# Editing a minibinder against an L7Ae-family protein

Target sequence: MTKDQAVASPETLFGFAVRARILLVGRDNIARARGRLHFVLVTEDLSANSRDEILEDFRHYPVVACYTSAELEKLLGVRNTKVVGFRKSTLAQSIYLALKEHRIHSPA

Starting binder sequence: SKEEAIEELKRTFVALAAFHVEEEGLVSEKADEIFRQFLDGELSAEEAKAKVKEEHPDSPFAQYISPDDREIYLTIKADILSQ

Structure prediction before any mutation:
């Protein structure tokens, strides 16, 4: 279908993600969702050391690096957050595809 | 209105599934109607999958008929209705 522009805006998709409670905030929560996770987002302002730890911990999942923590607060309503997981769903898959150019890790 | 918001939500979820099916080379017109019936509870997941396979035997669209995705849709719909 050539009507991919009829799909909702990124802002709308993030709003749905919040309301549907598919977001997992912080590495402990993401780790507990192992097997039900689609991808991980880290913020651009995450320290290099913390990013390296996240990439090792979640080496089995795609990881994108996009937005600052402040931008994430505006988009998702989460405060002081630099790592977010998205539970498996068509919604998460669509968000991932919209952010795919910012991918810093692919599990194979 | 709430009705308009729910229709936009439904259209969005249909479009999300159709987008992924189109990437896999699928005809989506009848599948869109079946998916709308699935989201509304008019068809169970098994009924909707059976109808998709009957109408579009080569289609991967059946894999996007997911009770988990319907639960996500219903959660957002409930939030809209509660406003």
């Amino acid at each position: 279908m050539t009507k991919d522009q009829a799909v909702a805006s990124p802002e709308t998709l993030f709003g749905f993600a919040v309301r549907a409670r598919i977001l997992l905030v912080g590495r402990d929560n993401i780790a507990r969702a192992r097997g039900r996770l689609h991808f991980v987002l880290v913020t651009e302002d995450l320290s290099a050391n913390s990013r390296d730890e996240i990439l090792e911990d979640f080496r089995h999942y795609p990881v994108v690096a996009c937005y600052t923590s402040a931008e994430l607060e505006k988009l998702l309503g989460v405060r002081n957050t630099k790592v977010v997981g998205f539970r498996k769903s068509t919604l998460a898959q669509s968000i991932y595809l919209a952010l795919k150019e910012h991918r810093i890790h692919s599990p194979a | 209105s709430k009705e308009e918001a729910i229709e936009e939500l439904k259209r969005t979820f249909v479009a999300l599934a159709a987008f992924h099916v189109e990437e896999e080379g699928l005809v989506s017109e009848k599948a869109d109607e079946i998916f709308r019936q699935f989201l509304d509870g008019e068809l169970s997941a098994e009924e909707a999958k059976a109808k998709v396979k009957e109408e579009h035997p080569d289609s991967p669209f059946a894999q996007y008929i997911s009770p988990d995705d319907r639960e996500i849709y219903l959660t957002i719909k409930a939030d809209i209705l509660s406003q």

The target was a ribosomal protein L7Ae/L30e/S12e/Gadd45 domain-containing protein from an Acidobacteriota bacterium, and the binder was an 83-residue minibinder. All structures and binding changes described here are a model's predictions, not experimental observations.

The starting binder met the site with two helices. On helix 1, Leu9 and Thr12 lay against the target's Phe16, Leu16 against its Leu13 and Leu91, and Phe19 against its Asp4 and Val7, while His20 hydrogen-bonded to its Ser94. On helix 5, Ile72, Thr75 and Ile76 gathered around the target's Ala20, Asp69 hydrogen-bonded to its Thr90, and Asp79 formed a salt bridge with its Arg19.

## Design 1: D69T

D69T made the binder less likely to bind, by the model. Asp69 had hydrogen-bonded to the target's Thr90, including its backbone, and the variant could not be placed reliably. Threonine is shorter and uncharged, so it probably could not reproduce the carboxylate's hold.

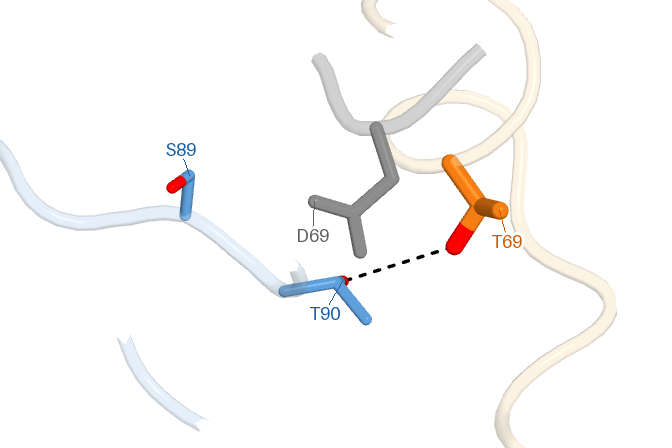
D69T near the target's Ser89 and Thr90, with the old side chain in gray, the new one in orange and target residues in blue. The close-ups each come from a single predicted structure, whose polar contacts are dashed; the text follows the consensus of the predictions, so the two can differ.

## Design 2: F19M

F19M was expected to leave affinity about unchanged. The flexible methionine gave up the ring's contacts with the target's Asp4 and Val7 and settled against Ser94, while binder Leu16 lost touch with the target's Leu91. The exchange seemed roughly even, and the starting design remained the running best.

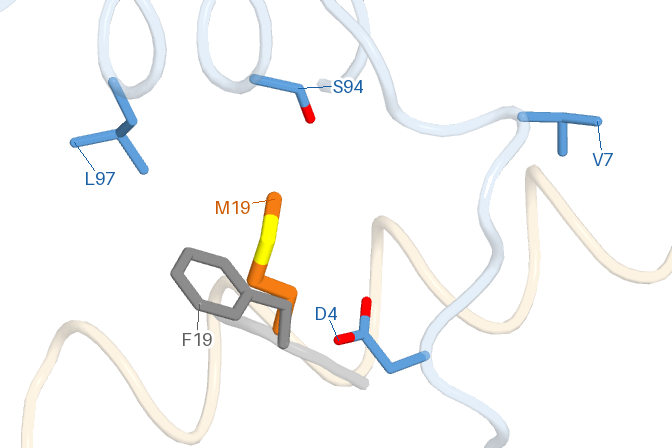
F19M among the target's Asp4, Val7, Ser94 and Leu97.

## Design 3: D79S and Q83R

Together, D79S and Q83R were expected to reduce affinity. The model found no dependable binding arrangement. Serine removed the charge that had paired with the target's Arg19, and arginine added a positive charge where Gln83 had grazed that same residue. Either lost attraction or new repulsion could have been responsible.

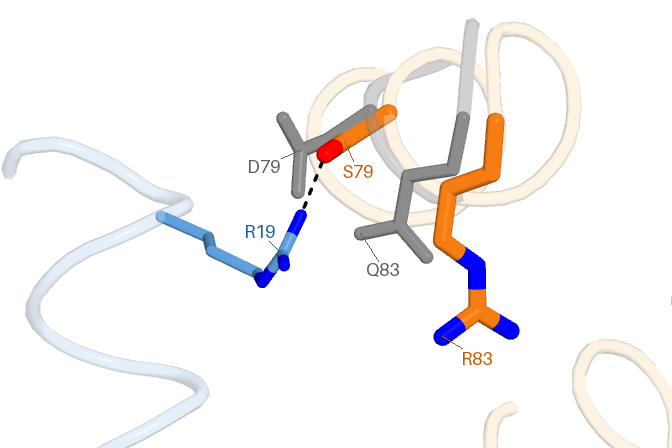
D79S and Q83R beside the target's Arg19.

## Design 4: L9I and F19N

With L9I and F19N, the model judged binding less likely. Leu9 had rested on the target's Phe16, and Phe19 on its Asp4 and Val7, but the variant's placement was uncertain. Replacing an aromatic ring with a small polar amide was the more drastic change, though the altered branching at position 9 may also have mattered.

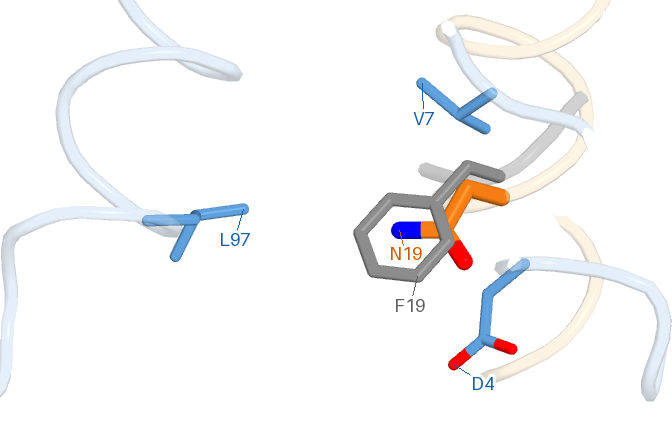
F19N, laid onto the earlier design's pose, with the target's Asp4, Val7 and Leu97.

## Design 5: A5E, H20I and D32K

A5E, H20I and D32K were expected to enhance affinity, and this design became the running best. Ile20 lay against the target's Thr90 and Gln93, giving up histidine's contacts with Ser94 and Leu97. Binder Leu16 and Phe19, respectively, picked up those residues, while Ile72 loosened from the target's Ala20. Positions 5 and 32 made no lasting contact before or after, and no single edit could be credited.

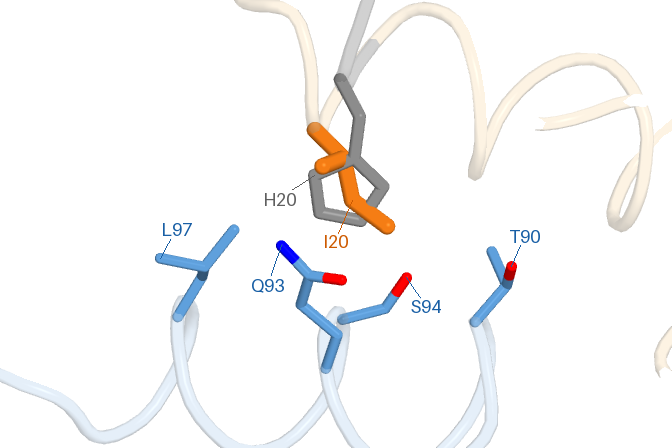
H20I with the target's Thr90, Gln93, Ser94 and Leu97.

## Design 6: A15L and D69N

The pair A15L and D69N left the binder much less likely to bind, by the model. Leu15 made fuller contact with the target's Val7 than alanine had. Asn69, however, lay against the target's Thr90 without aspartate's hydrogen bonds, and binder Leu16 left the target's Leu91. The lost hydrogen bonds plausibly outweighed any extra nonpolar contact.

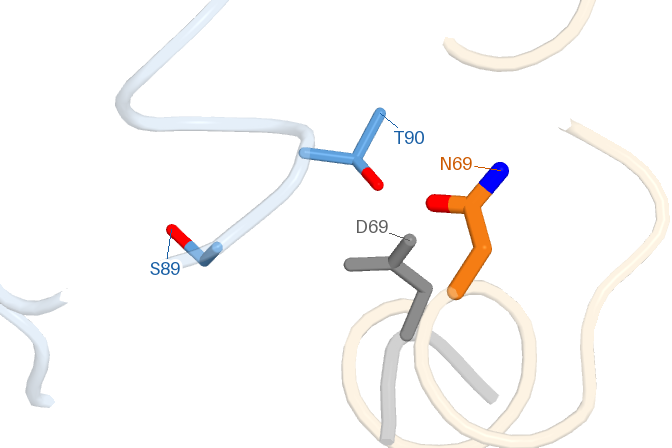
D69N next to the target's Ser89 and Thr90.

## Design 7: A15E, D69T and I72T

A sharp reduction in affinity was expected from A15E, D69T and I72T. Glu15 lost alanine's light touch on the target's Val7, and the more polar Thr72 only skimmed the target's Ala20, Ser89 and Leu91. Thr69 hydrogen-bonded to the target's Thr90 but missed its backbone. That echoed design 1, although the other edits could have added to the cost.

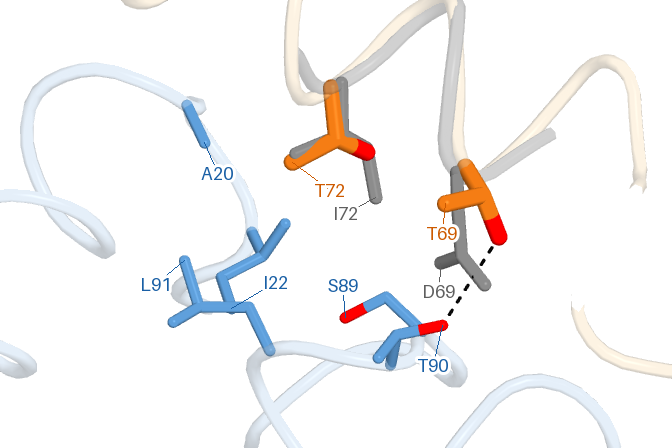
D69T and I72T with the target's Ala20, Ile22, Ser89, Thr90 and Leu91.

## Design 8: A15L and I20T

Combining A15L with I20T made binding less likely in the model. This time Leu15 found no consistent partner. Where Ile20 had covered the target's Thr90 and Gln93, the smaller threonine merely brushed Thr90, suggesting that it left this part of the interface underfilled.

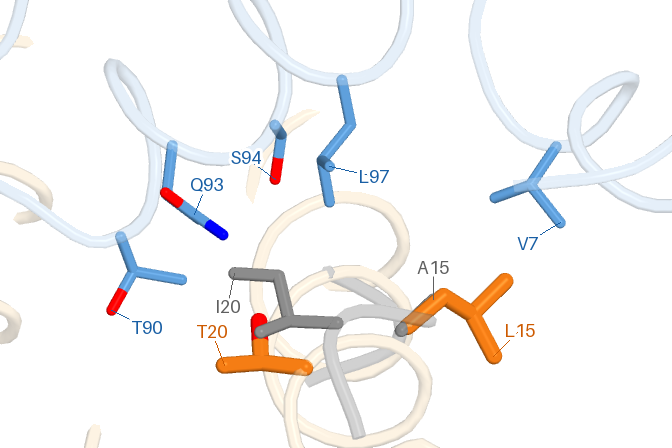
I20T and A15L with the target's Val7, Thr90, Gln93, Ser94 and Leu97.

## Design 9: I20H and I72V

I20H and I72V yielded a design more likely to bind, by the model, and it became the running best, retaining A5E and D32K. The restored histidine hydrogen-bonded to the target's Gln93 and Ser94 and reached Leu97. Val72 nestled against the target's Ala20 and Leu91, where isoleucine had made only glancing contacts, though binder Leu16 lost the target's Leu91 and Ser94. Since improvements had accompanied both removing and restoring histidine, the companion edits may have mattered each time.

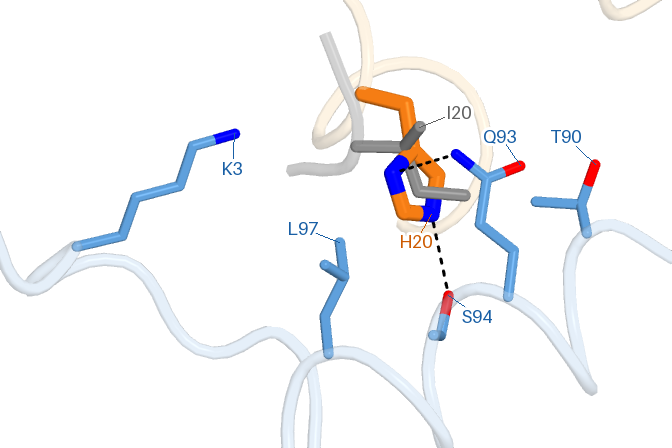
I20H with the target's Lys3, Thr90, Gln93, Ser94 and Leu97.

## Design 10: T12V and D69N

T12V with D69N was expected to reduce affinity greatly. Val12 kept threonine's contact with the target's Phe16 and added Ala8. Asn69 hydrogen-bonded to the target's Thr90 but no longer to its backbone, and binder Val72 slipped off the target's Ala20. Asparagine resembles aspartate in shape, so the likely problem was losing the charged hydrogen-bond acceptor.

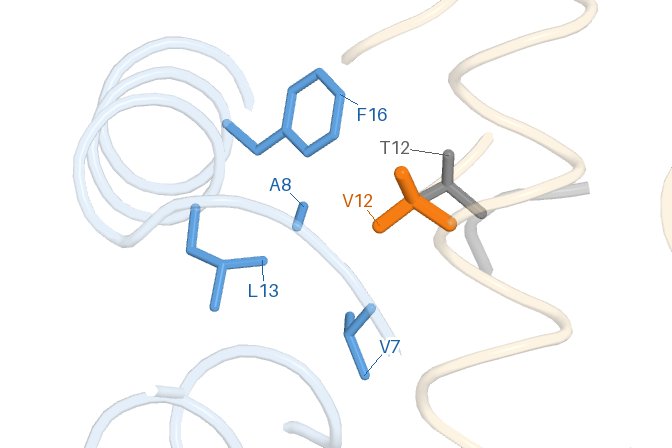
T12V with the target's Val7, Ala8, Leu13 and Phe16.

## Design 11: I76S and Q83M

After I76S and Q83M, the model rated binding far less likely. It could not settle on a position for the binder. Ile76 had bridged the target's Phe16, Arg19 and Ala20, whereas Gln83 had only grazed Arg19. A small polar serine would cover that largely nonpolar patch poorly, making it the likelier cause.

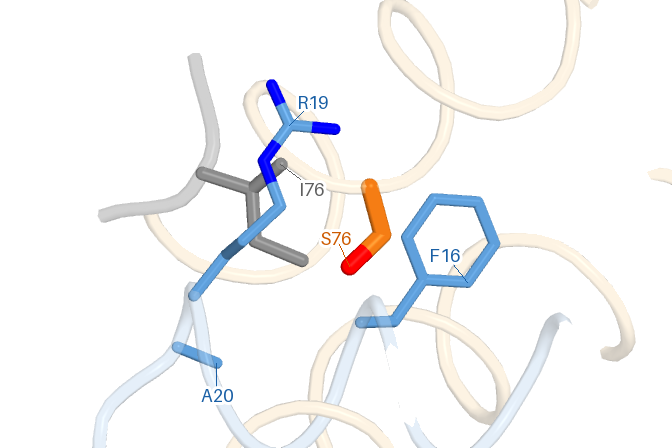
I76S, laid onto the earlier design's pose, facing the target's Phe16, Arg19 and Ala20.

## Design 12: L9N, F19T and I76M

L9N, F19T and I76M were expected to reduce affinity substantially. Asn9 retained only faint contact with the target's Phe16, and Met76 lost that ring while keeping Arg19 and Ala20. Thr19 lost the Val7 contact and the backbone hydrogen bond to Lys3 that Phe19 had made on the target. New salt bridges, from binder Glu71 and Asp79 to the target's Arg87 and Arg21 respectively, apparently could not repay the lost nonpolar contact.

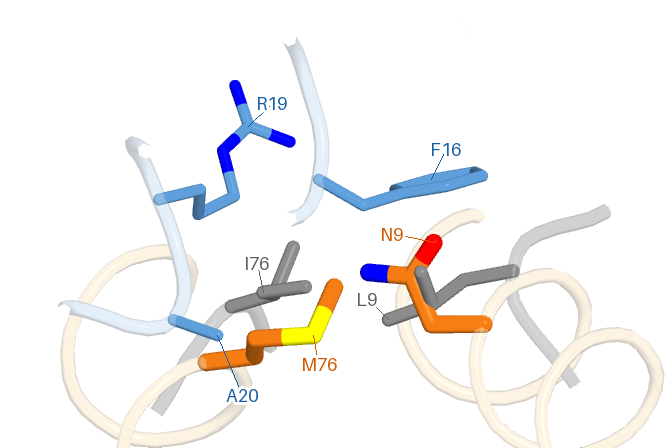
I76M and L9N around the target's Phe16, Arg19 and Ala20.

## Design 13: T12V and F13M

The model found the binder more likely to bind with T12V and F13M, and both were carried into the running best. Valine kept the contact with the target's Phe16, swapping threonine's hydroxyl for a methyl group that may suit the ring better. Position 13 stayed off the interface. Binder Leu16 gained contacts with the target's Leu13 and Ser94, and binder Tyr64 hydrogen-bonded to the target's Gln93. Neither edit was tested alone, but the result cast further suspicion on D69N in design 10.

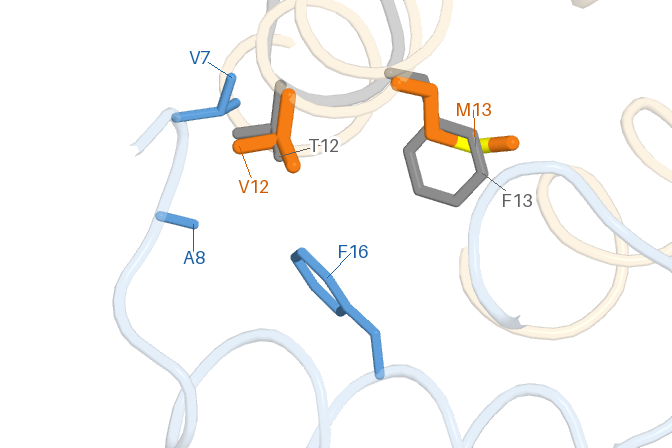
T12V and F13M with the target's Val7, Ala8 and Phe16.

## Design 14: D68G

On its own, D68G was expected to reduce affinity severely. Asp68 had formed a salt bridge with the target's Arg36. Glycine erased it, and binder Tyr64 lost its hydrogen bond to the target's Gln93. Besides removing the charge, glycine may have loosened helix 5.

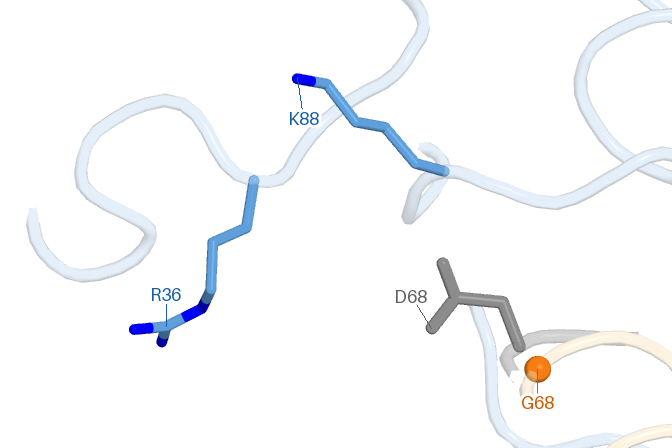
D68G near the target's Arg36 and Lys88.

## Design 15: S66T

S66T was expected to enhance affinity and joined the running best. Neither serine nor threonine at this loop position made a persistent contact with the target, so the contacts did not explain the gain. The added methyl group might have steadied the loop leading into helix 5.

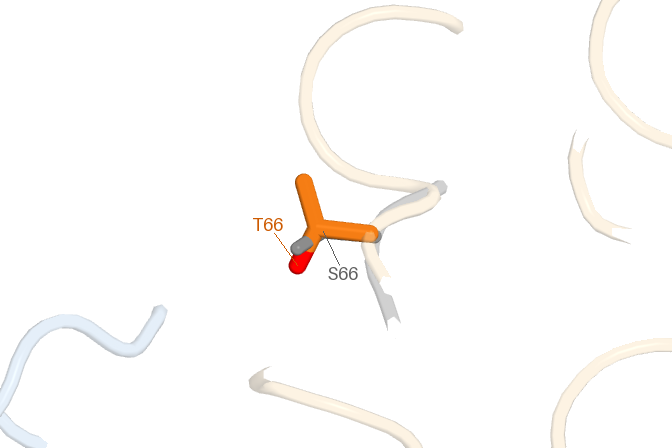
S66T, with no target residue close enough to be drawn.

## Design 16: Y64S, E71Y and I80D

Binding became much less likely, by the model, with Y64S, E71Y and I80D. No trustworthy complex emerged. Tyr64 had lain against the target's Thr90 and hydrogen-bonded to its Gln93, a reach serine probably lacked. Tyrosine at position 71 could not replace glutamate's salt bridges with the target's Arg36 and Arg87. Ile80 had only brushed the target's Arg19, but the three effects could not be separated.

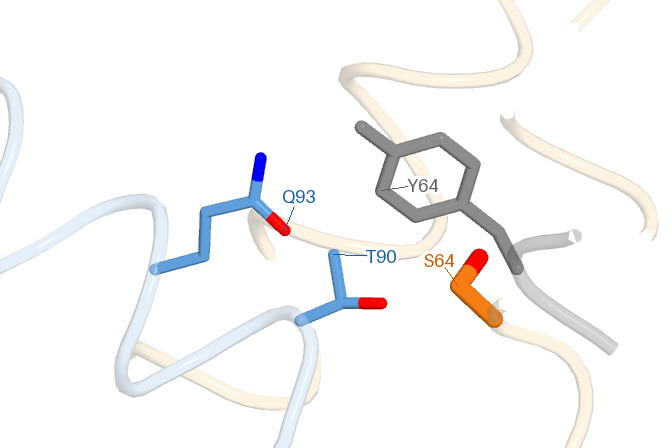
Y64S, laid onto the earlier design's pose, with the target's Thr90 and Gln93.

## Design 17: L16A

The single edit L16A was expected to reduce affinity steeply. Leucine had spanned the target's Leu13 and Ser94, whereas alanine touched Thr90 instead. Binder His20 and Tyr64 also lost their hydrogen bonds, despite a new salt bridge from binder Glu5 to the target's Arg19. Leucine's bulk thus seemed to hold neighboring contacts in position.

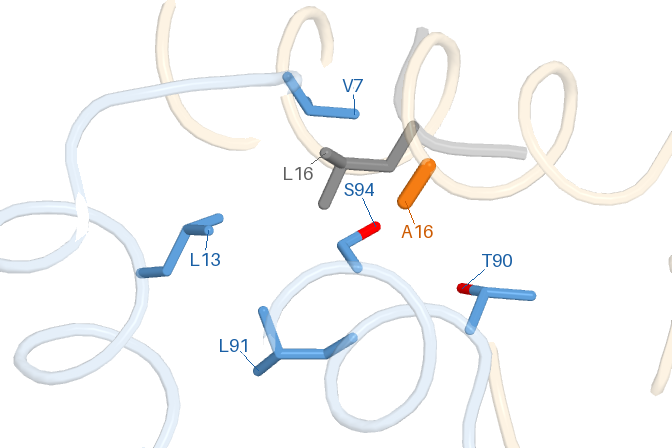
L16A among the target's Val7, Leu13, Thr90, Leu91 and Ser94.

## Design 18: L9Y and H20Y

L9Y and H20Y gave a design far less likely to bind, by the model. The binder shifted on the target. Tyr9 lost leucine's contact with the target's Phe16, and Tyr20 gave up histidine's hold on the target's Gln93 and Ser94, only skimming Thr90. Binder Phe19 and Tyr64 lost contacts too, suggesting that one or both larger rings did not fit.

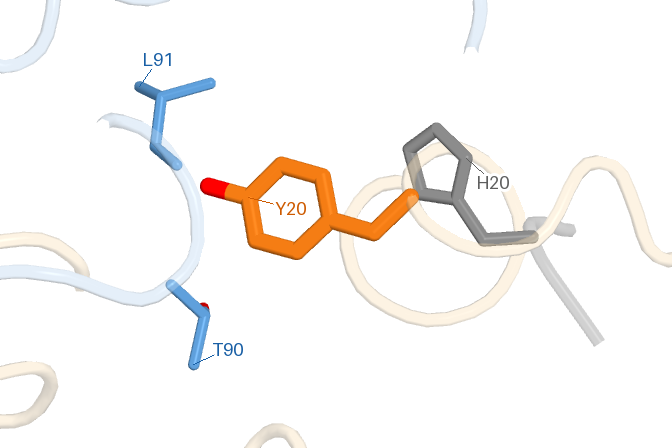
H20Y with the target's Thr90 and Leu91, the old binder laid onto the new pose.

## The best design

Design 15 was the best overall, carrying A5E, T12V, F13M, D32K, S66T and I72V. It was far more likely to bind than the starting design, by the model, and its interface was predicted with confidence.

Final binder sequence: SKEEEIEELKRVMVALAAFHVEEEGLVSEKAKEIFRQFLDGELSAEEAKAKVKEEHPDSPFAQYITPDDREVYLTIKADILSQ

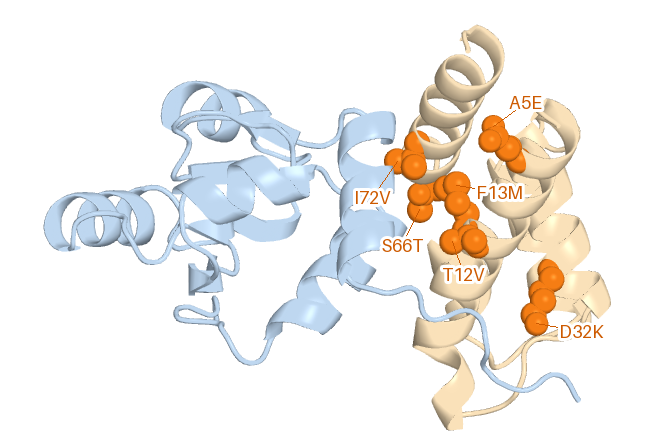
The final complex, with the target in pale blue, the binder in pale orange and side chains that differ from the start as orange spheres.

## What this target wants

The predictions favored a closely fitted nonpolar center. Binder Leu9, Val12 and Ile76 covered the target's Phe16, Val72 met its Ala20, and Leu16 supplied bulk against its Leu13 and Ser94. Position 19 accepted phenylalanine or methionine. At position 20, histidine offered a hydrogen bond to the target's Ser94, though isoleucine also appeared in an improved design.

Around this center, the predictions favored specific polar partners: Asp69 for the backbone of the target's Thr90, Tyr64 for its Gln93, and Asp68, Glu71 and Asp79 for its Arg36, Arg87 and Arg19. Threonine was preferred to serine in the loop at position 66.

The clearest things to avoid, each tested alone, were shrinking Leu16 and removing the carboxylate at 68 or 69. Combined edits also argued against small polar residues at 9, 19, 64 or 76, tyrosines at 9 and 20, and a more positive surface facing the target's Arg19.